# A nanobody against a bacterial pleckstrin homology domain

The site on this Bacillaceae pleckstrin homology domain-containing protein poses a problem of mixed chemistry. One helix presents acidic and polar side chains beside aliphatic ones, with a strand and charged loop residues nearby. A binder must cover the nonpolar surface without stranding charges that would otherwise be hydrated. All structures and effects described here come from computational models, and none has been checked by experiment.

Target sequence: MKRISSQSYFTVKRRIEWNKQYSVEVQHSLDLFEDKIVTSSQSFFLKDVFDLSYKPFSTGTGILYLHTNQGVFPFQIQSNPQDFIEAFRVLK

Starting nanobody: EVQLVESGGGLVQAGESLRLSCAASGSTSGIGIMGWYRQPPGKQREGVAAITPEGITIYAESVKGRFAISKANAKNTVYLQMNSLRPEDTAVYYCKVNRGGRPYWGQGTQVTVSS

This is the structural model for those sequences.
């Protein structure tokens, strides 16, 4: 199965060291295949992903939403997802 | 700004072939995915084929094995070879490119397939 497109996203982990709180961004990818989208933690059959939508923030970041039969899954992104979304739309 | 010029549409009989072209001009650095959409009569626009900057081709199930997308990077041109055409392929075909995170669309070219 050949990866068609990839979209990076991040999660934020909260760490406490030496009585100080700080946040670390951990990078991951959404990978699009002909039959599925694979995230860092799970896979979605493509037939079960009904739509992708993107809400940009004014700072050049945003949220990509996967609309699935199991609900809506948000992914925080720092790069424009339009190529990923277009590849998905052609496959559906 | 990117300007898209489509060509190659027309009227053909079922089983025949057509080749669509879409040339991008203007500010063409940073073009991402390029592709073709179509709008059949009375229906919503649907994806047909796309090609990534890396050259990976993607097809809607309904055209797989009959249509082939390709590009000429030096010309910023994307092509759609449409073989074994069927009456249900009748639609206005639109070229679409992404650049700088923005979509650009052509004006569309009519493809009509008679039985």
């Amino acid at each position: 199965m050949k990866r068609i497109s990839s979209q990076s996203y991040f999660t934020v982990k909260r760490r406490i060291e030496w009585n100080k709180q700080y946040s670390v961004e951990v990078q991951h990818s959404l990978d699009l295949f002909e039959d599925k989208i694979v995230t860092s933690s799970q896979s979605f059959f493509l037939k079960d992903v009904f739509d992708l939508s993107y809400k940009p923030f004014s700072t050049g970041t945003g949220i990509l939403y996967l609309h699935t039969n199991q609900g809506v899954f948000p992914f925080q992104i720092q790069s424009n997802p339009q190529d990923f979304i277009e590849a998905f739309r052609v496959l559906k | 700004e990117v300007q898209l010029v489509e060509s190659g549409g027309g009227l053909v009989q079922a089983g025949e072939s057509l080749r669509l072209s879409c040339a991008a001009s203007g500010s063409t650095s940073g073009i991402g995915i390029m592709g073709w959409y179509r709008q059949p009569p009375g229906k919503q626009r649907e994806g047909v084929a796309a090609i990534t900057p890396e050259g990976i081709t993607i097809y809607a199930e309904s055209v797989k094995g009959r249509f082939a997308i390709s590009k000429a990077n030096a010309k910023n041109t994307v092509y759609l070879q449409m073989n074994s055409l069927r009456p249900e392929d009748t639609a206005v075909y639109y070229c679409k490119v992404n650049r700088g995170g923005r979509p650009y669309w052509g004006q569309g070219t009519q493809v009509t397939v008679s039985s």

Residues are numbered sequentially along each chain, not by an antibody scheme. Each trial applies one or two swaps to the template, the best design up to that point.

## The loops along the helix

Trial 1 makes p.Gly32Glu in the binder's CDR1, where glycine grazes the target's Asp83. Predicted affinity decreases sharply, and the swap is dropped. No reliable binding mode emerges. Repulsion between carboxylates is plausible, as is a need for glycine's small size or backbone freedom.

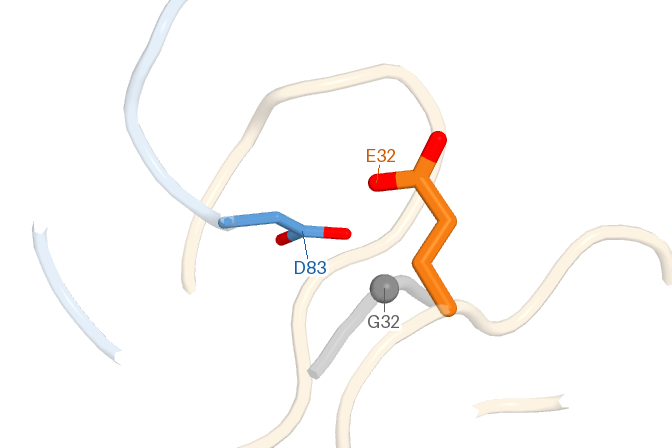
The p.Gly32Glu swap near Asp83, with the old side chain gray, the new one orange and target residues blue. Throughout, dashed lines are the polar contacts of just the one model drawn; some don't hold up in repeat predictions, and the text doesn't count them.

Trial 2 combines p.Pro53Lys + p.Ile58Val in CDR2. The proline brushes the target's Asp83, while the isoleucine rests on its hydrophobic patch of Ile4, Ala87, Val90 and Leu91. Predicted affinity increases, and this variant becomes the template. Lys53 finds no lasting partner, and Val58 keeps the patch except for Ala87. These contacts do not explain the gain, and neither swap can be credited alone.

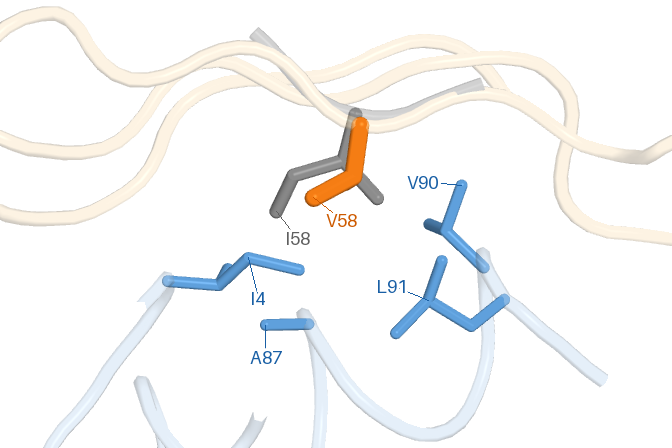
The p.Ile58Val swap beside the target's Ile4, Ala87, Val90 and Leu91.

In trial 3, p.Asn98Leu replaces a CDR3 residue that hydrogen-bonds to the target's Asp83. The result is an increase in predicted affinity, so leucine is carried forward. It lies against the target's Gln82, Asp83 and Glu86, and the binder's framework Tyr37 now also presses on Glu86. Polar side chains have nonpolar stems, and covering these may be worth more than a hydrogen bond that competes with water.

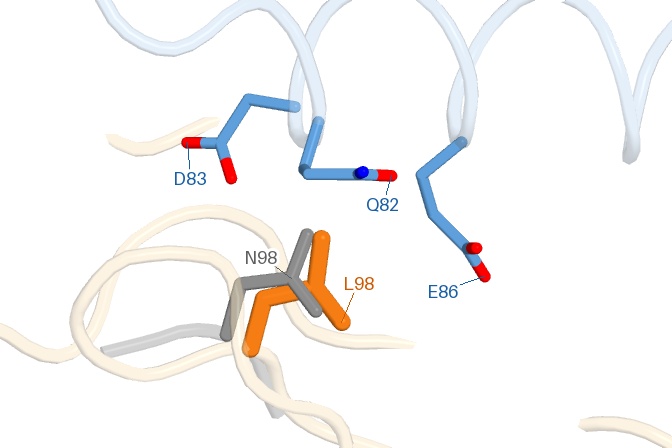
The p.Asn98Leu swap beside the target's Gln82, Asp83 and Glu86.

## CDR2 and the hydrophobic patch

Trial 4 shortens a binder side chain lying against the target's Lys2 and Ile4, through p.Ile56Val. Predicted affinity is essentially unchanged, and the template stands. Valine keeps both contacts, so the extra carbon of isoleucine seems to add little.

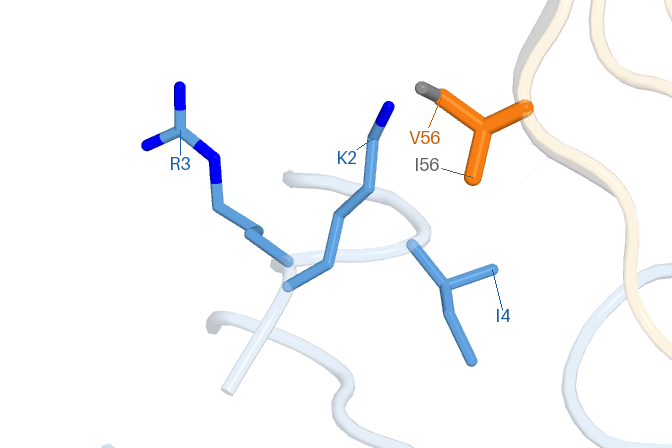
The p.Ile56Val swap near the target's Lys2, Arg3 and Ile4.

Trial 5 introduces p.Val58Phe + p.Tyr59Glu. The valine contacts the target's Ile4, Val90 and Leu91, and the tyrosine only skims the last two. With this pair, predicted affinity increases, giving a new template. Phe58 spans the whole patch, including Ala87, and the binder's Thr57 gains a backbone hydrogen bond to the target's Lys2. Since Glu59 sits near the like-charged target Glu34, fuller coverage by the ring is the likelier cause, though the swaps are not separated.

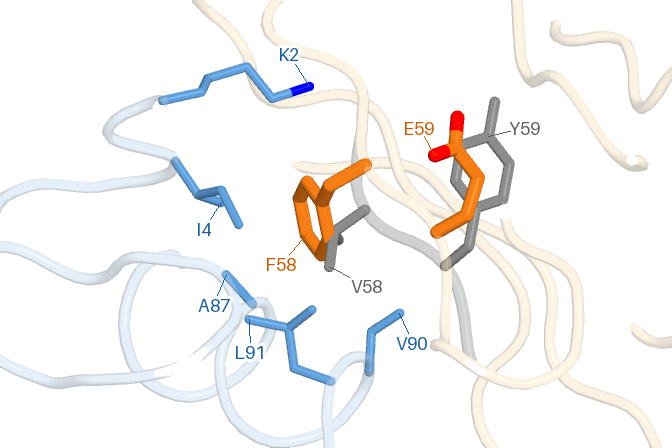
The swaps p.Val58Phe + p.Tyr59Glu with the target's Lys2, Ile4, Ala87, Val90 and Leu91.

Trial 6, p.Phe58Ile + p.Gly101Ala, changes that ring along with a CDR3 glycine in faint contact with the target's Gln82. A large decrease in predicted affinity follows, and neither swap is kept. Ile58 reaches the same four residues, and Ala101 grazes the target's Asn80 and Gln82. However, binder Tyr37 loses its contact with target Val90, and the Thr57 hydrogen bond disappears. Either swap might shift how the nanobody sits.

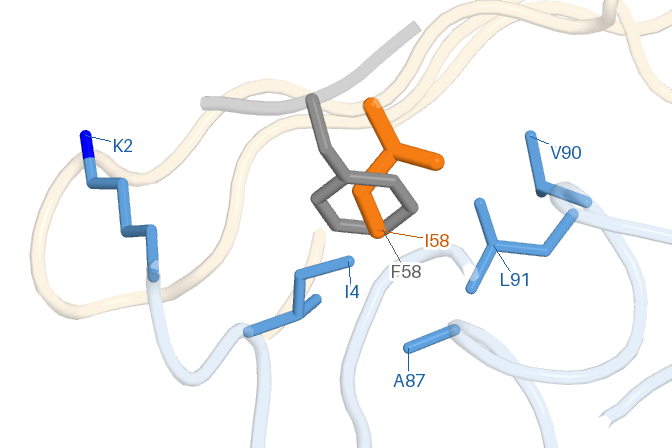
The p.Phe58Ile swap with the target's Lys2, Ile4, Ala87, Val90 and Leu91.

Trial 7 enlarges two binder residues with p.Gly32Ala + p.Ala50Tyr. The glycine borders the target's Asp83, and the CDR2 alanine lies against its Val90. Predicted affinity decreases steeply, leaving the template in place. The complex cannot be modelled with confidence. Tyrosine may not fit where a methyl group already meets the helix, but the loss of Gly32 could also be responsible.

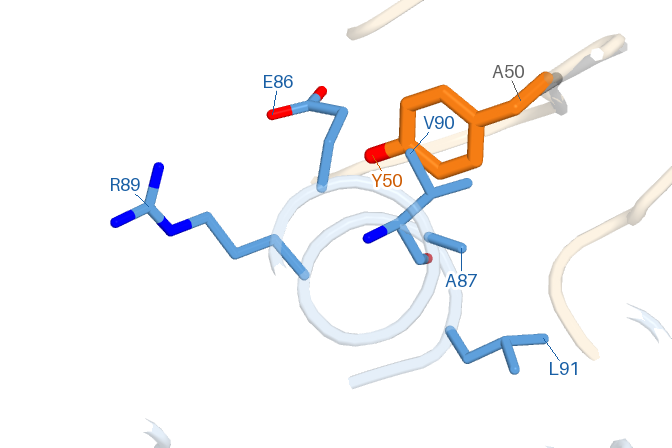
The p.Ala50Tyr swap, overlaid on the template's pose, near the target's Glu86, Ala87, Arg89, Val90 and Leu91.

In trial 8, p.Ile56Pro + p.Phe58His alters the binder residue touching the target's Lys2 and Ile4, together with the ring over the patch. The pair greatly decreases predicted affinity and is discarded. The binding mode becomes uncertain. Proline could distort the backbone beside Thr57, and polar histidine is a poorer match for aliphatic surface; either might suffice.

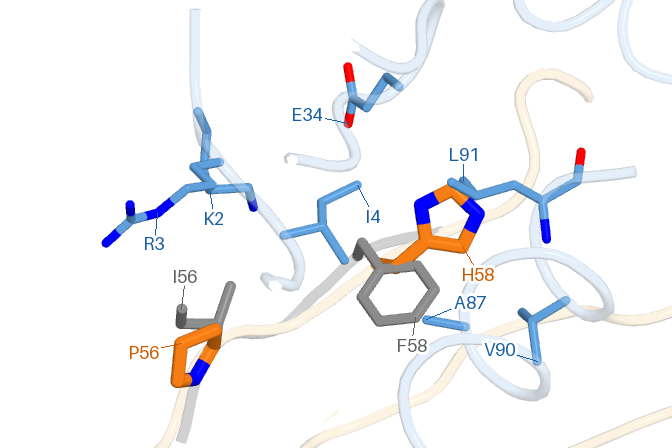
The swaps p.Ile56Pro + p.Phe58His, overlaid on the template's pose, near the target's Lys2, Ile4, Ala87, Val90 and Leu91.

## The acidic and nonpolar parts of the helix

Trial 9 restores the starting residue through p.Leu98Asn, replacing a leucine that now contacts the target's Gln82 and Glu86. Predicted affinity decreases markedly, so leucine stays. Asparagine hydrogen-bonds to the target's Asp83 and the backbone of Gln82, yet these bonds apparently do not repay the lost nonpolar contact, in agreement with trial 3.

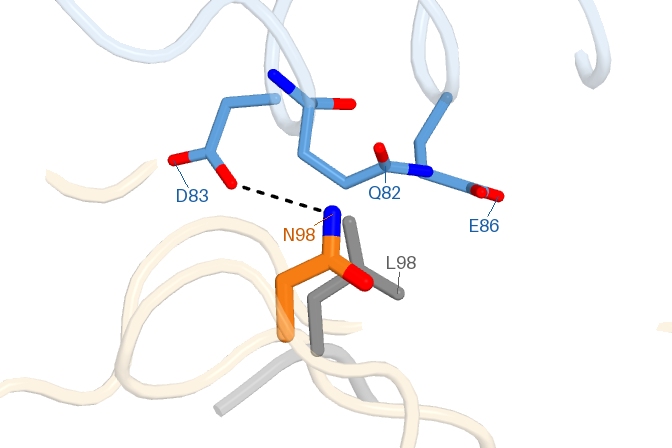
The p.Leu98Asn swap beside the target's Gln82, Asp83 and Glu86.

Trial 10 tests p.Lys96Tyr in CDR3. This lysine lies against the target's Glu86 and forms a salt bridge with it, despite the like charge of target Arg89 nearby. There is a steep decrease in predicted affinity, and the swap is rejected. No dependable complex is obtained. Tyrosine probably leaves the carboxylate without its counter-charge, and its rigid ring may also crowd the site.

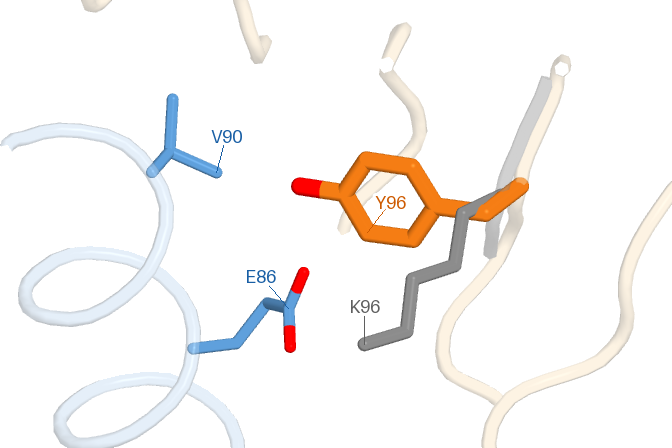
The p.Lys96Tyr swap, overlaid on the template's pose, near the target's Glu86 and Val90.

Trial 11, p.Phe58Trp, enlarges the ring covering the target's Ile4, Ala87, Val90 and Leu91. Predicted affinity decreases by a wide margin, and phenylalanine is retained. The nanobody's placement is no longer clear. The patch seems to accommodate a single ring but not the broader indole.

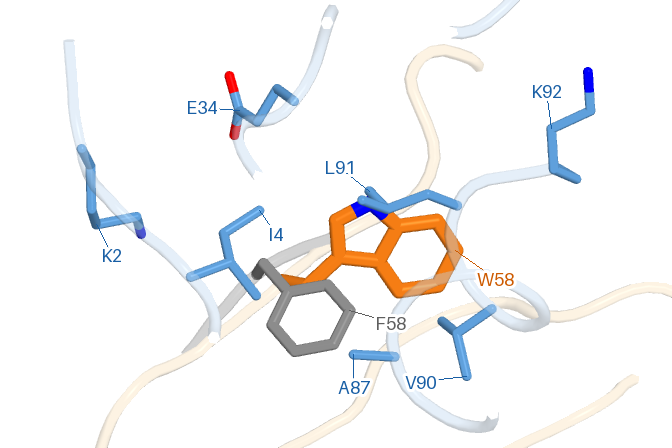
The p.Phe58Trp swap, overlaid on the template's pose, near target residues including Ile4, Ala87, Val90 and Leu91.

Trial 12 makes p.Ile33His in CDR1. The isoleucine nestles against the target's Asp83, Glu86 and Ala87, with a backbone hydrogen bond to Asp83. Predicted affinity decreases strongly, and the template is unchanged. The model settles on no convincing arrangement. A flat, polar ring probably fits this space poorly and may displace the backbone bond.

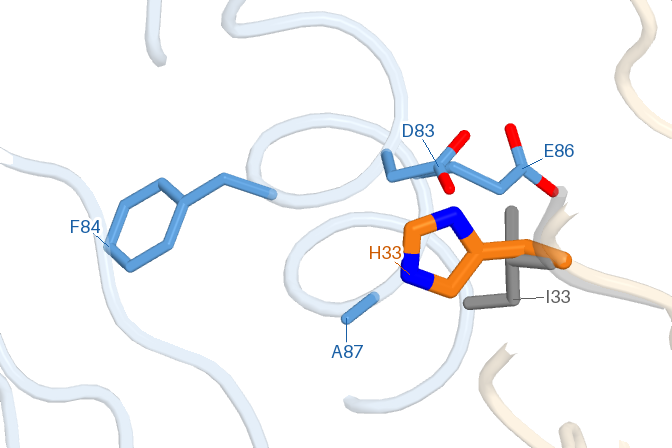
The p.Ile33His swap, overlaid on the template's pose, near the target's Asp83, Phe84, Glu86 and Ala87.

In trial 13, p.Leu98Phe puts a ring in place of the binder leucine touching the target's Gln82 and Glu86. The decrease in predicted affinity is large, and the variant is set aside. Its docking is unreliable. Both side chains are hydrophobic, so size or shape is the likely obstacle.

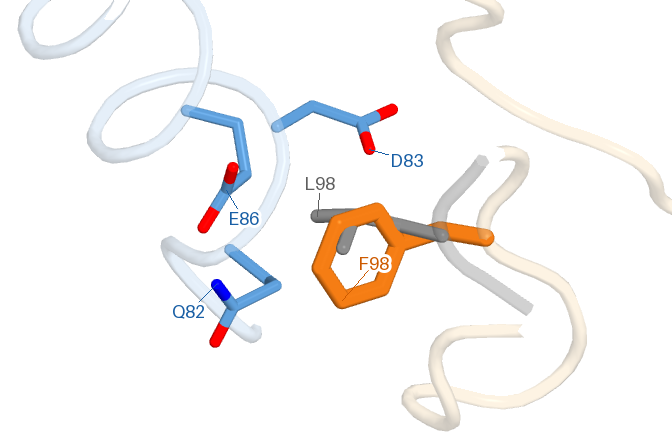
The p.Leu98Phe swap beside the target's Gln82, Asp83 and Glu86.

## The strand and the flanks of the site

Trial 14 pairs p.Ala50Trp + p.Ile56Thr, at binder positions that contact the target's Val90 and its Lys2 and Ile4, respectively. Together they sharply decrease predicted affinity and are not adopted. No trustworthy binding mode remains. Threonine resembles the tolerated valine in shape, which points to crowding by tryptophan, although its added polarity may contribute.

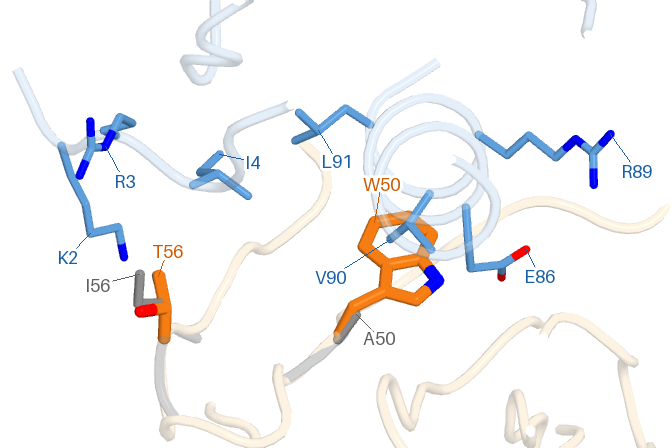
The swaps p.Ala50Trp + p.Ile56Thr, overlaid on the template's pose, near target residues including Lys2, Ile4 and Val90.

Trial 15 applies p.Ile56Phe + p.Leu98Tyr. The isoleucine meets the target's Lys2 and Ile4, and the leucine its Gln82 and Glu86. Predicted affinity decreases heavily, so the template holds. The complex is again poorly defined. Given trial 13, a ring at binder position 98 could account for this, leaving the effect of Phe56 unknown.

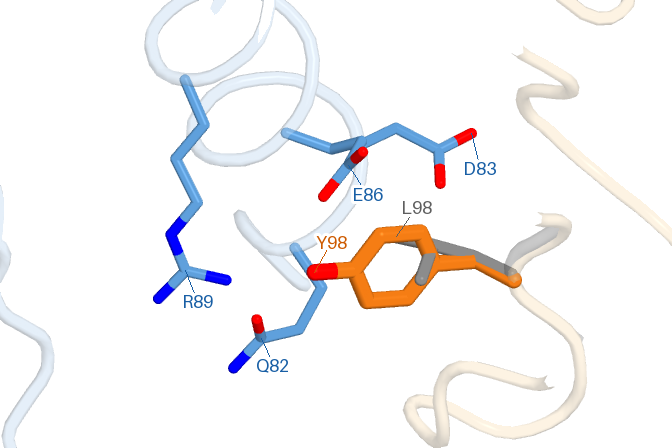
The p.Leu98Tyr swap, overlaid on the template's pose, near the target's Gln82, Asp83, Glu86 and Arg89.

Trial 16, p.Glu59Phe, removes the binder's negative charge near the target's Glu34. Predicted affinity stays about level, and glutamate remains. Phe59 only brushes the target's Leu91, while binder Tyr37 stops pressing on target Glu86. Position 59 appears peripheral, which supports Phe58 as the source of the gain in trial 5.

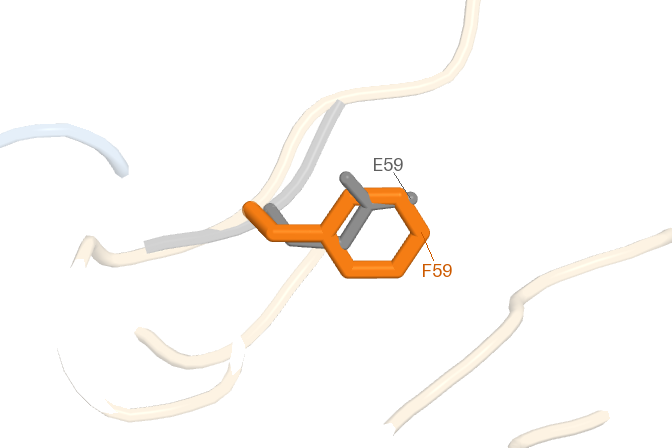
The p.Glu59Phe swap, with no target residue close enough to be drawn.

Trial 17 combines p.Gly32Arg + p.Ile56Val, changing the glycine beside the target's Asp83 and the isoleucine against its Lys2 and Ile4. Predicted affinity decreases substantially, and the pair is dropped. The nanobody cannot be placed reliably. Valine was neutral in an earlier template, so arginine is the main suspect. Losses with either charge at position 32 suggest a constraint of space or backbone geometry.

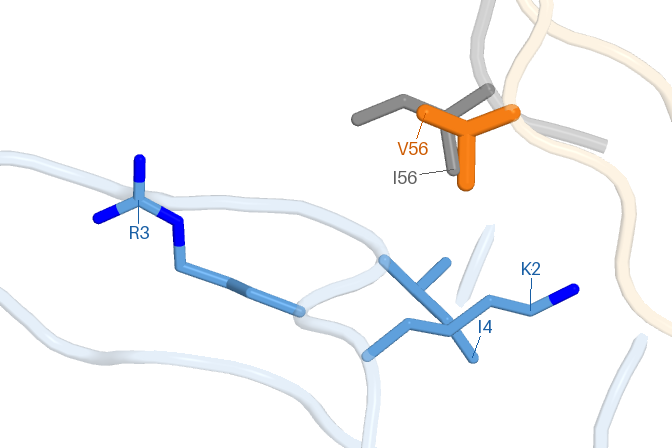
The p.Ile56Val swap near the target's Lys2, Arg3 and Ile4.

## What the site asks of a binder

The best design is the template from trial 5, which differs from the start by p.Pro53Lys + p.Ile58Phe + p.Tyr59Glu + p.Asn98Leu. Its interface is modelled with confidence, and its predicted affinity is far above that of the starting nanobody.

Final sequence: EVQLVESGGGLVQAGESLRLSCAASGSTSGIGIMGWYRQPPGKQREGVAAITKEGITFEAESVKGRFAISKANAKNTVYLQMNSLRPEDTAVYYCKVLRGGRPYWGQGTQVTVSS

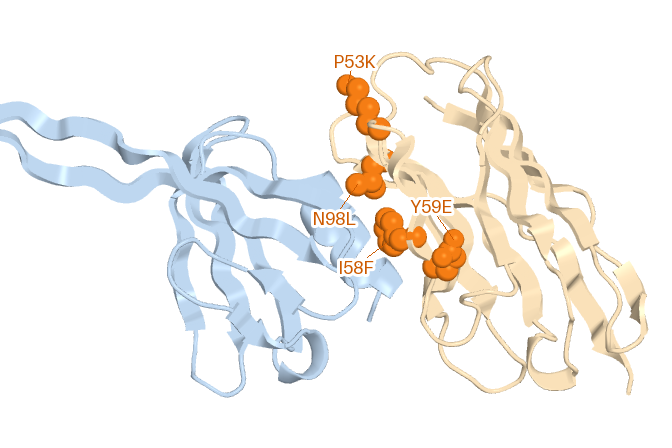
The final complex, with the target pale blue, the binder pale orange and side chains that differ from the start as orange spheres.

The predictions favor closely fitted nonpolar side chains: phenylalanine at binder position 58 over the target's Ile4, Ala87, Val90 and Leu91, leucine at 98 against Gln82 and Glu86, and isoleucine at 33 against Asp83, Glu86 and Ala87. Isoleucine or valine serves at 56, while 59 accepts either glutamate or phenylalanine.

They also favor keeping the binder's Lys96 paired with the target's Glu86. The hydrogen bond from binder Tyr37 to that glutamate, the salt bridge from binder Lys64 to target Glu34, and the backbone bonds from binder Ile33 and Thr57 complete the modelled polar network, although their separate contributions are untested.

The models argue against tryptophan at binder position 58, histidine at 33, tyrosine at 96, and asparagine or a ring at 98. Gly32 and Ala50 are best left small, though the evidence for Ala50 comes only from paired swaps. On this site, the predictions reward fit more than bulk.